The target was AlpA, a bacterial protein annotated as a predicted DNA-binding transcriptional regulator. The sequence used may represent a single domain.

Target sequence: MKTNQAVNDLSSEKLLPLDEVERRTGFKSSFIYKQIKNKAFPPPVKIGSSSRWRESEIQSWIGAQIKRLAAASEQTEKSHQNAGGL

The site on AlpA combined the stretch from Arg23 to Gln35, including a loop at Gly26 and Phe27, with a helical surface running from Trp61 to His80. The starting design was a minibinder of 92 residues that faced this site with its first and third helices.

Starting sequence: DSSSEEASKRMLRFFEKVLKKQEKKLKGLKGPKAKYLKKKVRKNKKEVKRLMKSAGGKHSEIRQEERNILFGKVVMLNDEIEKFMKKKKKKQ

The two are predicted to dock like this:
């Protein structure tokens, strides 16, 4: 992909319905909208009266949470710098 | 798919590592919020063990959905613990 945004928009960007967002994140809809209100979750794209989420944004959010969880574990992991030697 | 099962087990071991750290952060803390958070960590740890034991079992789609539900719970709990720990630091 030469540019993240434009190539995704042109070639295969999926717009996910709410139930697929729930399935991928493990969140219930009430929590998803709470997080959107708190600006802690990607807001939907409105298509008429329907809400859809860009797949790329959902997957990026998931990756960011994994990184946050890894960093929380890393607080003790940094103390174990791969033992240094052979 | 065996490579998918290996990735699933790796993710479950990752969750287990995260939950152990969460439990450690809460160790020795008292009060109703700390008790609540400890209980949620224990529940999530039990779920990791359950999913590990059944990793080779039922349909992979059902397993994926269960792992996703656990992911959501671990993320939510991490946020709650971080907020709790920030409040404890401000109180000092």
């Amino acid at each position: 992909m030469k540019t993240n945004q434009a190539v995704n928009d042109l070639s295969s960007e999926k717009l996910l319905p709410l139930d697929e967002v729930e399935r991928r994140t493990g969140f219930k809809s009430s929590f998803i909208y709470k997080q959107i209100k708190n600006k802690a979750f990607p807001p939907p794209v409105k298509i008429g009266s329907s809400s859809r989420w860009r797949e790329s944004e959902i997957q990026s959010w998931i990756g960011a949470q994994i990184k946050r969880l890894a960093a929380a574990s890393e607080q003790t992991e940094k103390s174990h710098q791969n033992a240094g030697g052979l | 798919d065996s490579s998918s099962e290996e990735a699933s087990k790796r993710m479950l071991r990752f969750f287990e590592k995260v939950l152990k750290k969460q439990e450690k952060k809460l160790k020795g803390l008292k009060g109703p919020k700390a008790k609540y958070l400890k209980k949620k960590v224990r529940k999530n740890k039990k779920e990791v063990k359950r999913l590990m034991k059944s990793a080779g079992g039922k349909h992979s789609e059902i397993r994926q959905e269960e792992r996703n539900i656990l992911f959501g719970k671990v993320v939510m709990l991490n946020d709650e613990i971080e907020k709790f720990m920030k409040k404890k630091k401000k109180k000092q």

Every structure and binding effect described here was computed rather than measured. Each trial mutated the current lead, meaning the best design so far, and only improvements were carried forward.

## Trial 1: p.Lys17Arg+p.Asn78Gln

Binder Lys17, in helix 1, grazed target Ser73 and Glu77, while Asn78, in helix 3, rested against target Leu69. Carrying p.Lys17Arg+p.Asn78Gln, the binder was predicted to attach more firmly, and it became the current lead. Arg17 only brushed Ser73, and Gln78 still lay against Leu69. These contacts did not explain the gain, and neither mutation could be credited alone.

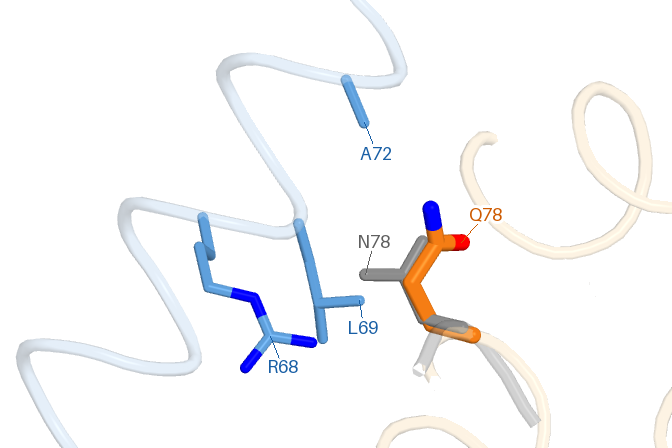
The p.Asn78Gln site, with the old side chain in gray, the new one in orange, and target Arg68, Leu69 and Ala72 in blue. Each close-up shows one of several predicted models, with close polar atoms joined by dashes; the text follows the consensus of the predictions, so the two can differ.

## Trial 2: p.Lys21Ala

Binder Lys21, in helix 1, lay against target Ser73. Compared with the current lead, p.Lys21Ala was predicted to enhance affinity, and it was kept. Alanine met both Ser73 and Thr76 of the target, while binder Lys24 reached Thr76 and binder Gln78 reached target Arg68. A small, helix-favoring side chain probably let the surfaces settle together better than a long, charged one.

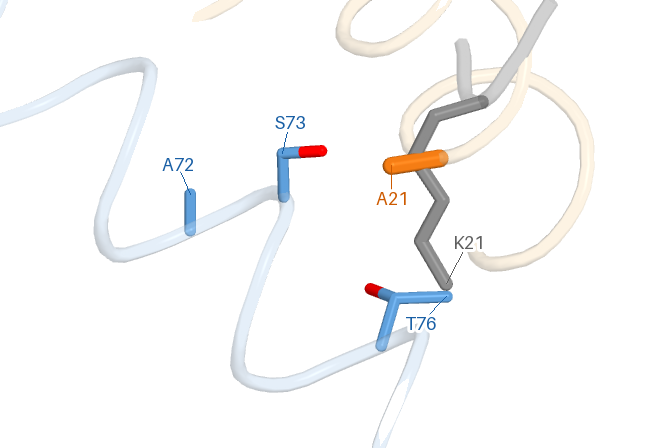
The p.Lys21Ala site with target Ala72, Ser73 and Thr76.

## Trial 3: p.Glu82Gln

Binder Glu82, in helix 3, formed a salt bridge with target Arg68. By the model's reckoning, the p.Glu82Gln variant was about as good a binder as the current lead, which stayed in place. Glutamine hydrogen-bonded to Arg68, and binder Gln78 lost its contact with that arginine. A neutral polar partner apparently sufficed here.

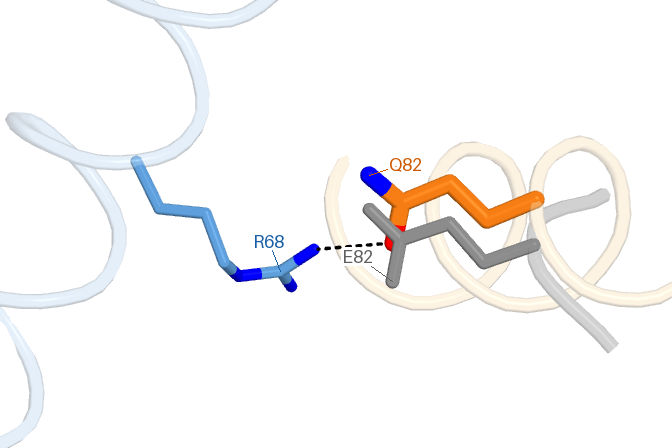
The p.Glu82Gln site with target Arg68.

## Trial 4: p.Gly72Thr

Binder Gly72, in helix 3, skimmed target Thr25, Gly26 and Phe27. With p.Gly72Thr, the binder was expected to attach far less firmly, and the mutation was dropped. Threonine hydrogen-bonded to the Thr25 backbone and pressed against Gly26 and Phe27. Binder Lys24 and Phe71 also gained contacts, but Val75 lost its hold on target Phe27. The branched side chain may have crowded the target loop, a reminder that added contacts need not mean a better fit.

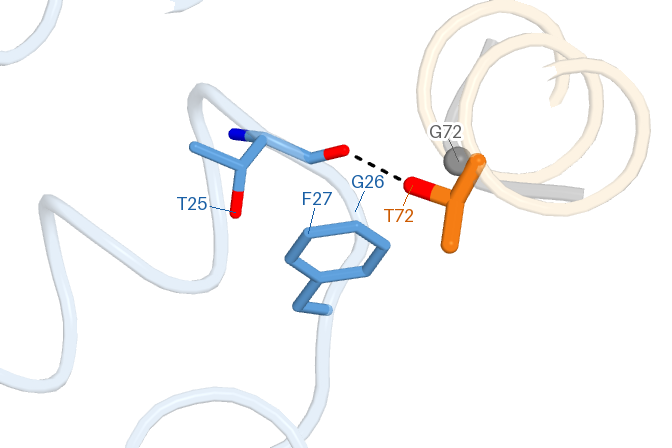
The p.Gly72Thr site with target Thr25, Gly26 and Phe27.

## Trial 5: p.Asn68Thr

Binder Asn68, in helix 3, hydrogen-bonded to the backbone of target Arg23 and leaned on target Arg24. Relative to the current lead, p.Asn68Thr was predicted to reduce affinity and was discarded. Threonine touched target Arg24 and Thr25 but lacked the hydrogen bond, probably because its shorter side chain could not reach as the amide had.

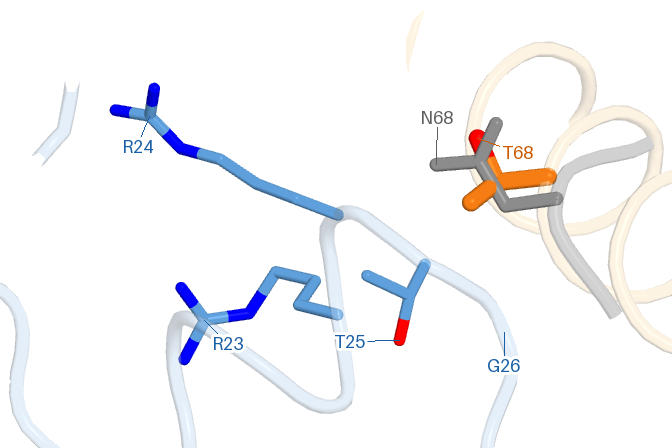
The p.Asn68Thr site with target Arg23, Arg24, Thr25 and Gly26.

## Trial 6: p.Arg17Val

Binder Arg17 made only glancing contact with target Ser73. The model rated the p.Arg17Val variant about level with the current lead, so arginine stayed. Valine grazed the same serine, while binder Lys24 gained a salt bridge to target Glu77 and binder Phe71 met target Ile66. Position 17 seemed to contribute little in this background.

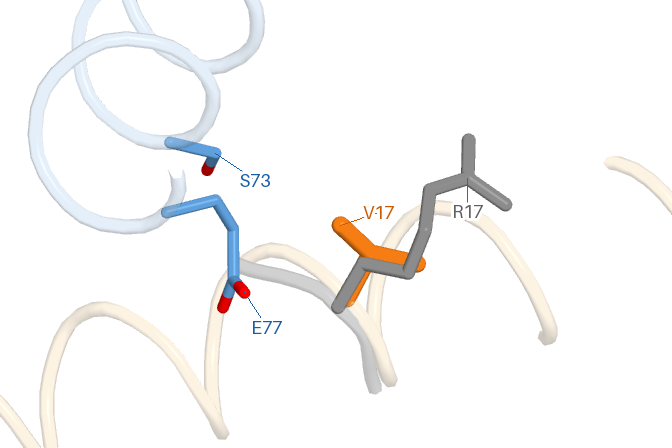
The p.Arg17Val site with target Ser73 and Glu77.

## Trial 7: p.Lys25Arg+p.Glu82Leu

Binder Lys25, in helix 1, brushed target Thr76, and binder Glu82 paired with target Arg68. Carrying both mutations, the binder was predicted to attach with much the same firmness, and neither was kept. Arg25 settled against Thr76, binder Lys24 shifted to target His80, and Leu82 found no stable partner. Either the salt bridge was dispensable or gains elsewhere offset its loss.

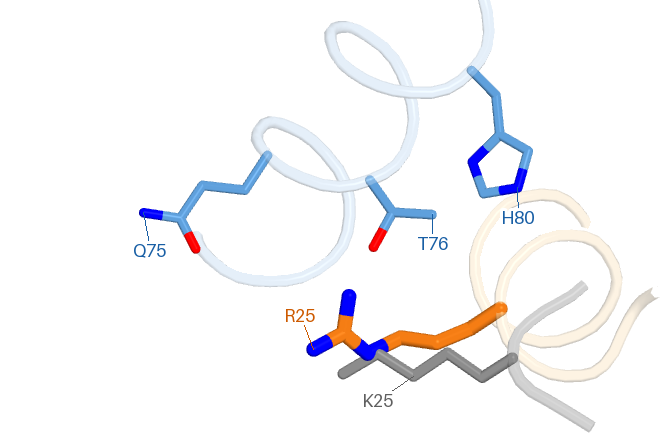
The p.Lys25Arg site with target Gln75, Thr76 and His80.

## Trial 8: p.Asn68Glu+p.Asp79Glu

In binder helix 3, Asn68 bonded to the backbone of target Arg23, and Asp79 formed a salt bridge with target Arg68. The pair of mutations was predicted to reduce affinity sharply and was rejected. Both interactions disappeared: Glu68 still leaned on target Arg24, and Glu79 merely grazed target Phe31 and Gln35. Glutamate cannot donate a hydrogen bond as asparagine does, so the loss at position 68 plausibly mattered, as in trial 5, though the two mutations were not separated.

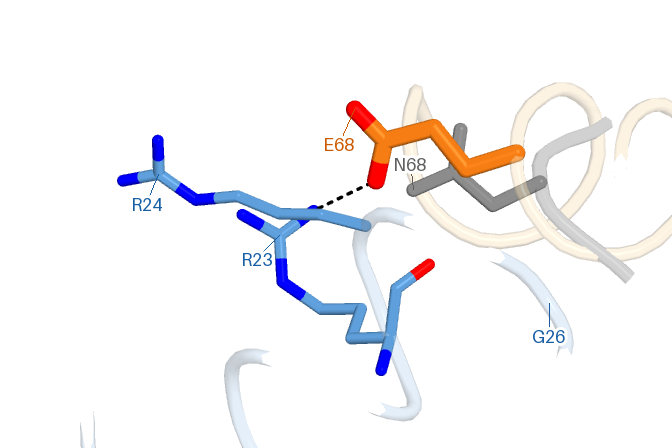
The p.Asn68Glu site with target Arg23, Arg24 and Gly26.

## Trial 9: p.Lys24Leu

Binder Lys24, in helix 1, rested on target Thr76. By the model's reckoning, the p.Lys24Leu variant was a stronger binder than the current lead, and it took over. Leucine lay against target His80, binder Arg17 gained a salt bridge to target Glu77, and binder Phe71 reached target Thr25. Lysine had also met His80 in trials 4 and 7 without an overall gain, so leucine's nonpolar surface may have suited the ring better.

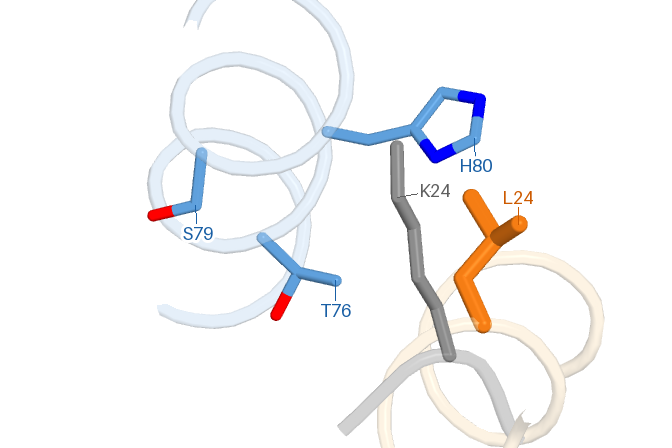
The p.Lys24Leu site with target Thr76, Ser79 and His80.

## Trial 10: p.Ile69Lys

Binder Ile69, in helix 3, scarcely reached target Gly26. With p.Ile69Lys, the binder was expected to attach about as firmly, leaving the current lead unchanged. Lysine made the same faint contact, and binder Phe71 lost touch with target Thr25. The position was probably too peripheral for its charge to matter.

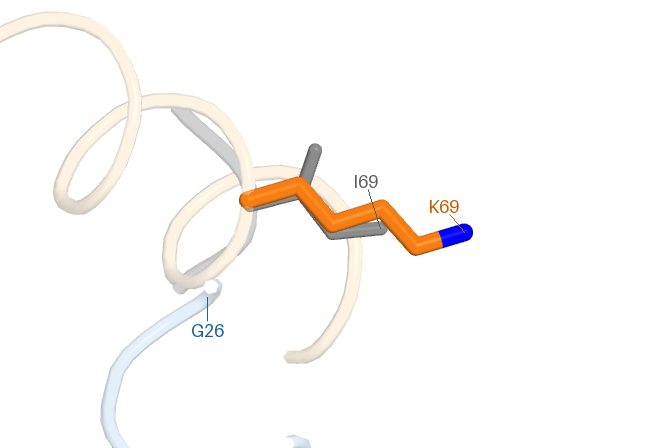
The p.Ile69Lys site with target Gly26.

## Trial 11: p.Lys30Glu+p.Met76Gln

Binder Lys30, in a loop, had no lasting target contact, whereas Met76, in helix 3, lay against target Phe27 and Phe31. Together the mutations were predicted to preserve affinity, and they were not adopted. Glu30 remained unengaged, and Gln76 touched both rings, perhaps because glutamine has roughly the reach of methionine.

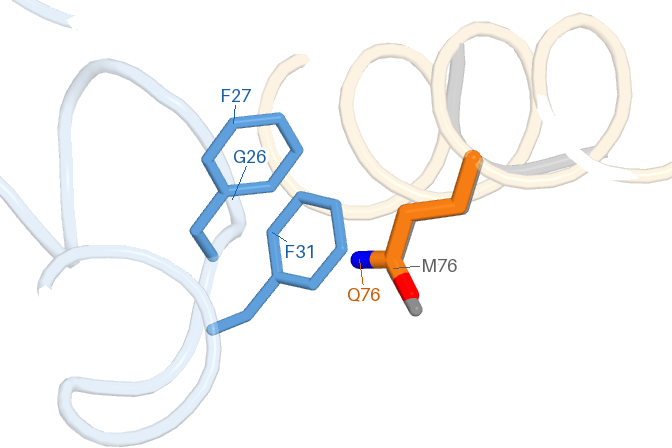
The p.Met76Gln site with target Gly26, Phe27 and Phe31.

## Trial 12: p.Met76Gln

Here binder Met76, the neighbor of those two target phenylalanines, was mutated alone. The model judged the variant about as good a binder as the current lead, which was retained. Gln76 contacted only Phe31, and a hydrogen bond appeared between the backbones of binder Gly72 and target Thr25. Methionine's greater hydrophobicity seemed unnecessary.

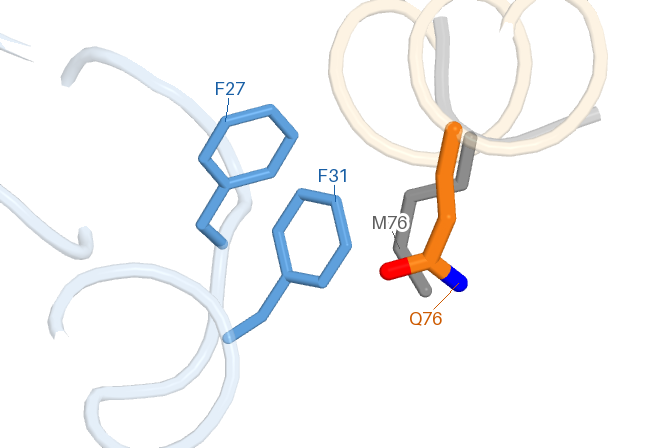
The p.Met76Gln site with target Phe27 and Phe31.

## Trial 13: p.Met76Gln+p.Asp79Asn

Binder Met76 touched target Phe27 and Phe31, while binder Asp79 paired with target Arg68. Carrying both mutations, the binder was predicted to hold on about equally well, and neither was carried forward. Gln76 met Phe31, and Asn79 hydrogen-bonded to Arg68. As at position 82, an amide appeared able to stand in for the acid.

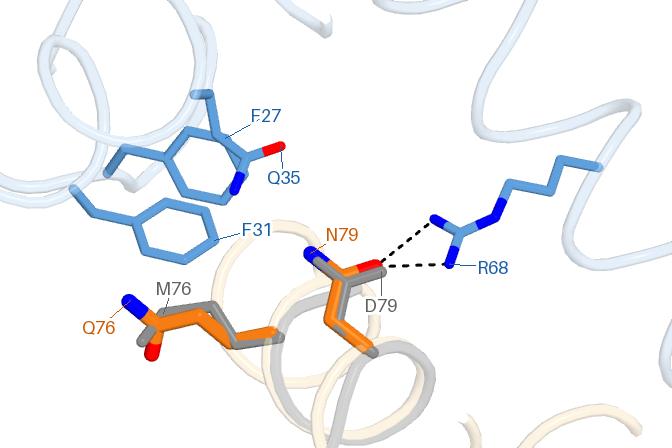
The p.Met76Gln+p.Asp79Asn sites with target Phe27, Phe31, Gln35 and Arg68.

## Trial 14: p.Glu65Asp

Binder Glu65, in helix 3, lay alongside target Arg23. Compared with the current lead, p.Glu65Asp was predicted to preserve affinity, so glutamate stayed. Aspartate maintained the contact, suggesting that the length of the acid mattered little.

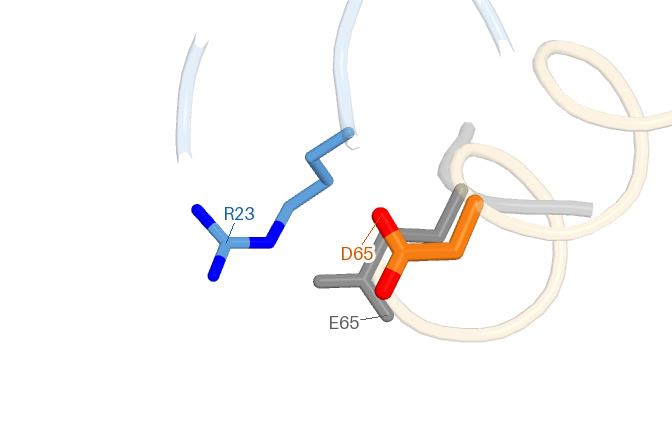
The p.Glu65Asp site with target Arg23.

## Trial 15: p.Leu29Ser+p.Glu65Asp

Binder Leu29, in a loop, had no consistent target partner, and binder Glu65 touched target Arg23. In the model, the double variant bound about as well as the current lead and did not replace it. Ser29 gained no partner, and Asp65 only grazed Arg23, which suggested that this contact bore little of the load.

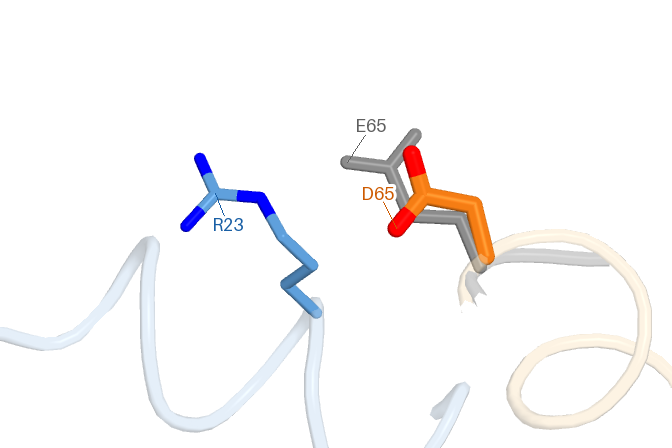
The p.Glu65Asp site with target Arg23.

## Trial 16: p.Ile62Val+p.Met76Gln

In binder helix 3, Ile62 made no sustained target contact, while Met76 met target Phe27 and Phe31. With both mutated, the binder was expected to attach with similar firmness, and the current lead stood. Val62 stayed uninvolved and Gln76 touched both rings, again consistent with glutamine being an adequate substitute.

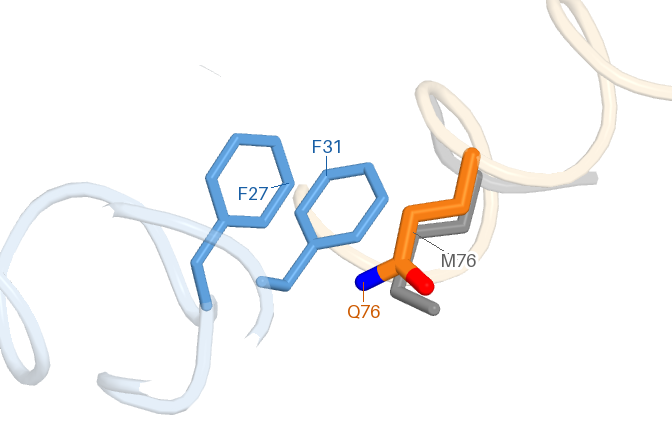
The p.Met76Gln site with target Phe27 and Phe31.

## Trial 17: p.Lys83Asp

Binder Lys83, in helix 3, had no regular contact with the target. The charge reversal p.Lys83Asp was predicted to leave affinity about unchanged and was not kept. Aspartate also found no partner, probably lying too far away for its charge to count.

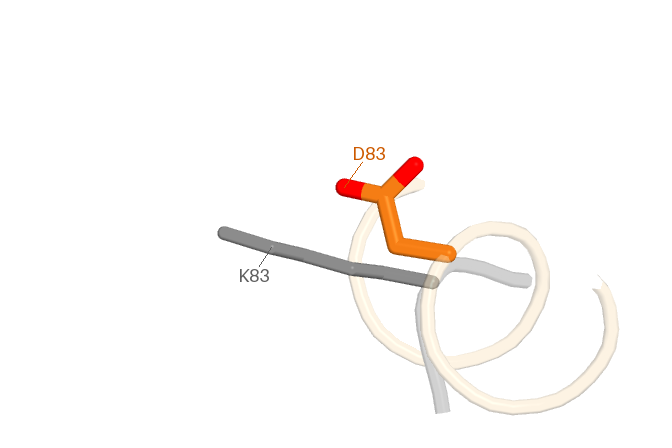
The p.Lys83Asp site, with no target residue near enough to draw.

## Trial 18: p.Asp79Met

Binder Asp79 formed a salt bridge with target Arg68. By the model's reckoning, the p.Asp79Met variant roughly matched the current lead, so aspartate remained. Methionine lay against target Phe31 instead, and binder Phe71 gained contact with target Ile66. Nonpolar packing may have compensated for the lost charge pair.

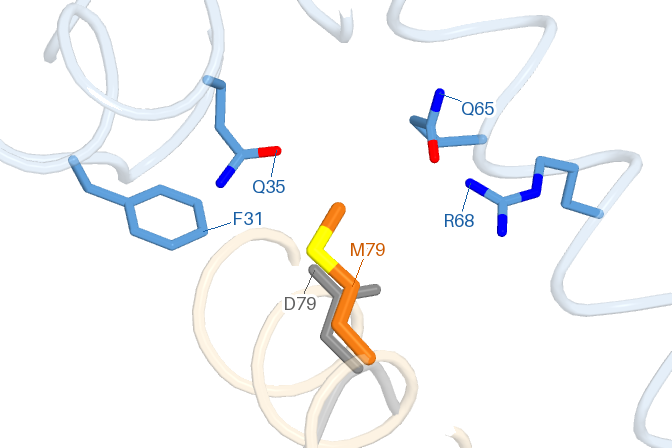
The p.Asp79Met site with target Phe31, Gln35, Gln65 and Arg68.

## Trial 19: p.Val48Ala

Binder Val48, in helix 2, had no persistent target contact. Carrying p.Val48Ala, the binder was predicted to attach about as firmly, and the mutation was set aside. Alanine likewise stayed clear of the target, the likely reason it made little difference.

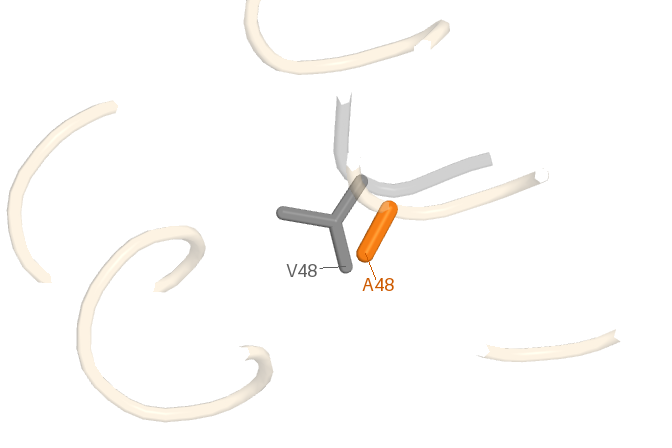
The p.Val48Ala site, with no target residue near enough to draw.

## The final design

The best design carried p.Lys17Arg+p.Lys21Ala+p.Lys24Leu+p.Asn78Gln. It was predicted to bind far better than the starting design, and its interface was modelled with confidence.

Final sequence: DSSSEEASKRMLRFFERVLKAQELKLKGLKGPKAKYLKKKVRKNKKEVKRLMKSAGGKHSEIRQEERNILFGKVVMLQDEIEKFMKKKKKKQ

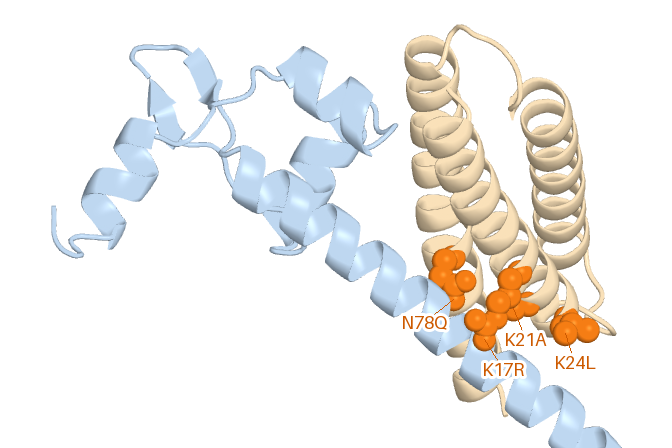
The final complex, with the target in pale blue, the binder in pale orange, and side chains that differ from the start as orange spheres.

## What the predictions favored

The modelled interface rested on nonpolar binder side chains: Phe14, Val18 and Val74 around target Leu69, Phe71 against target Thr25, Trp61, Ile62 and Gln65, and Val75 on target Phe27. None was mutated, so their importance was inferred from contacts alone.

On binder helix 1, the predictions favored replacing lysine with a small residue at 21, facing target Ser73 and Thr76, and with a larger nonpolar one at 24, facing target His80. Binder Arg17 and Gln78 were favored as a pair. Binder positions 65, 76, 79 and 82 were more tolerant, and either acid facing target Arg68 could be exchanged for an amide, though both were never removed together. Mutations away from the interface brought no predicted gain.

Beside the target stretch from Arg23 to Phe27, the predictions favored keeping binder Asn68, with its hydrogen bond to the target backbone, and binder Gly72, which probably left room for the loop. The changes to avoid were losing that amide at 68 and adding branched bulk at 72.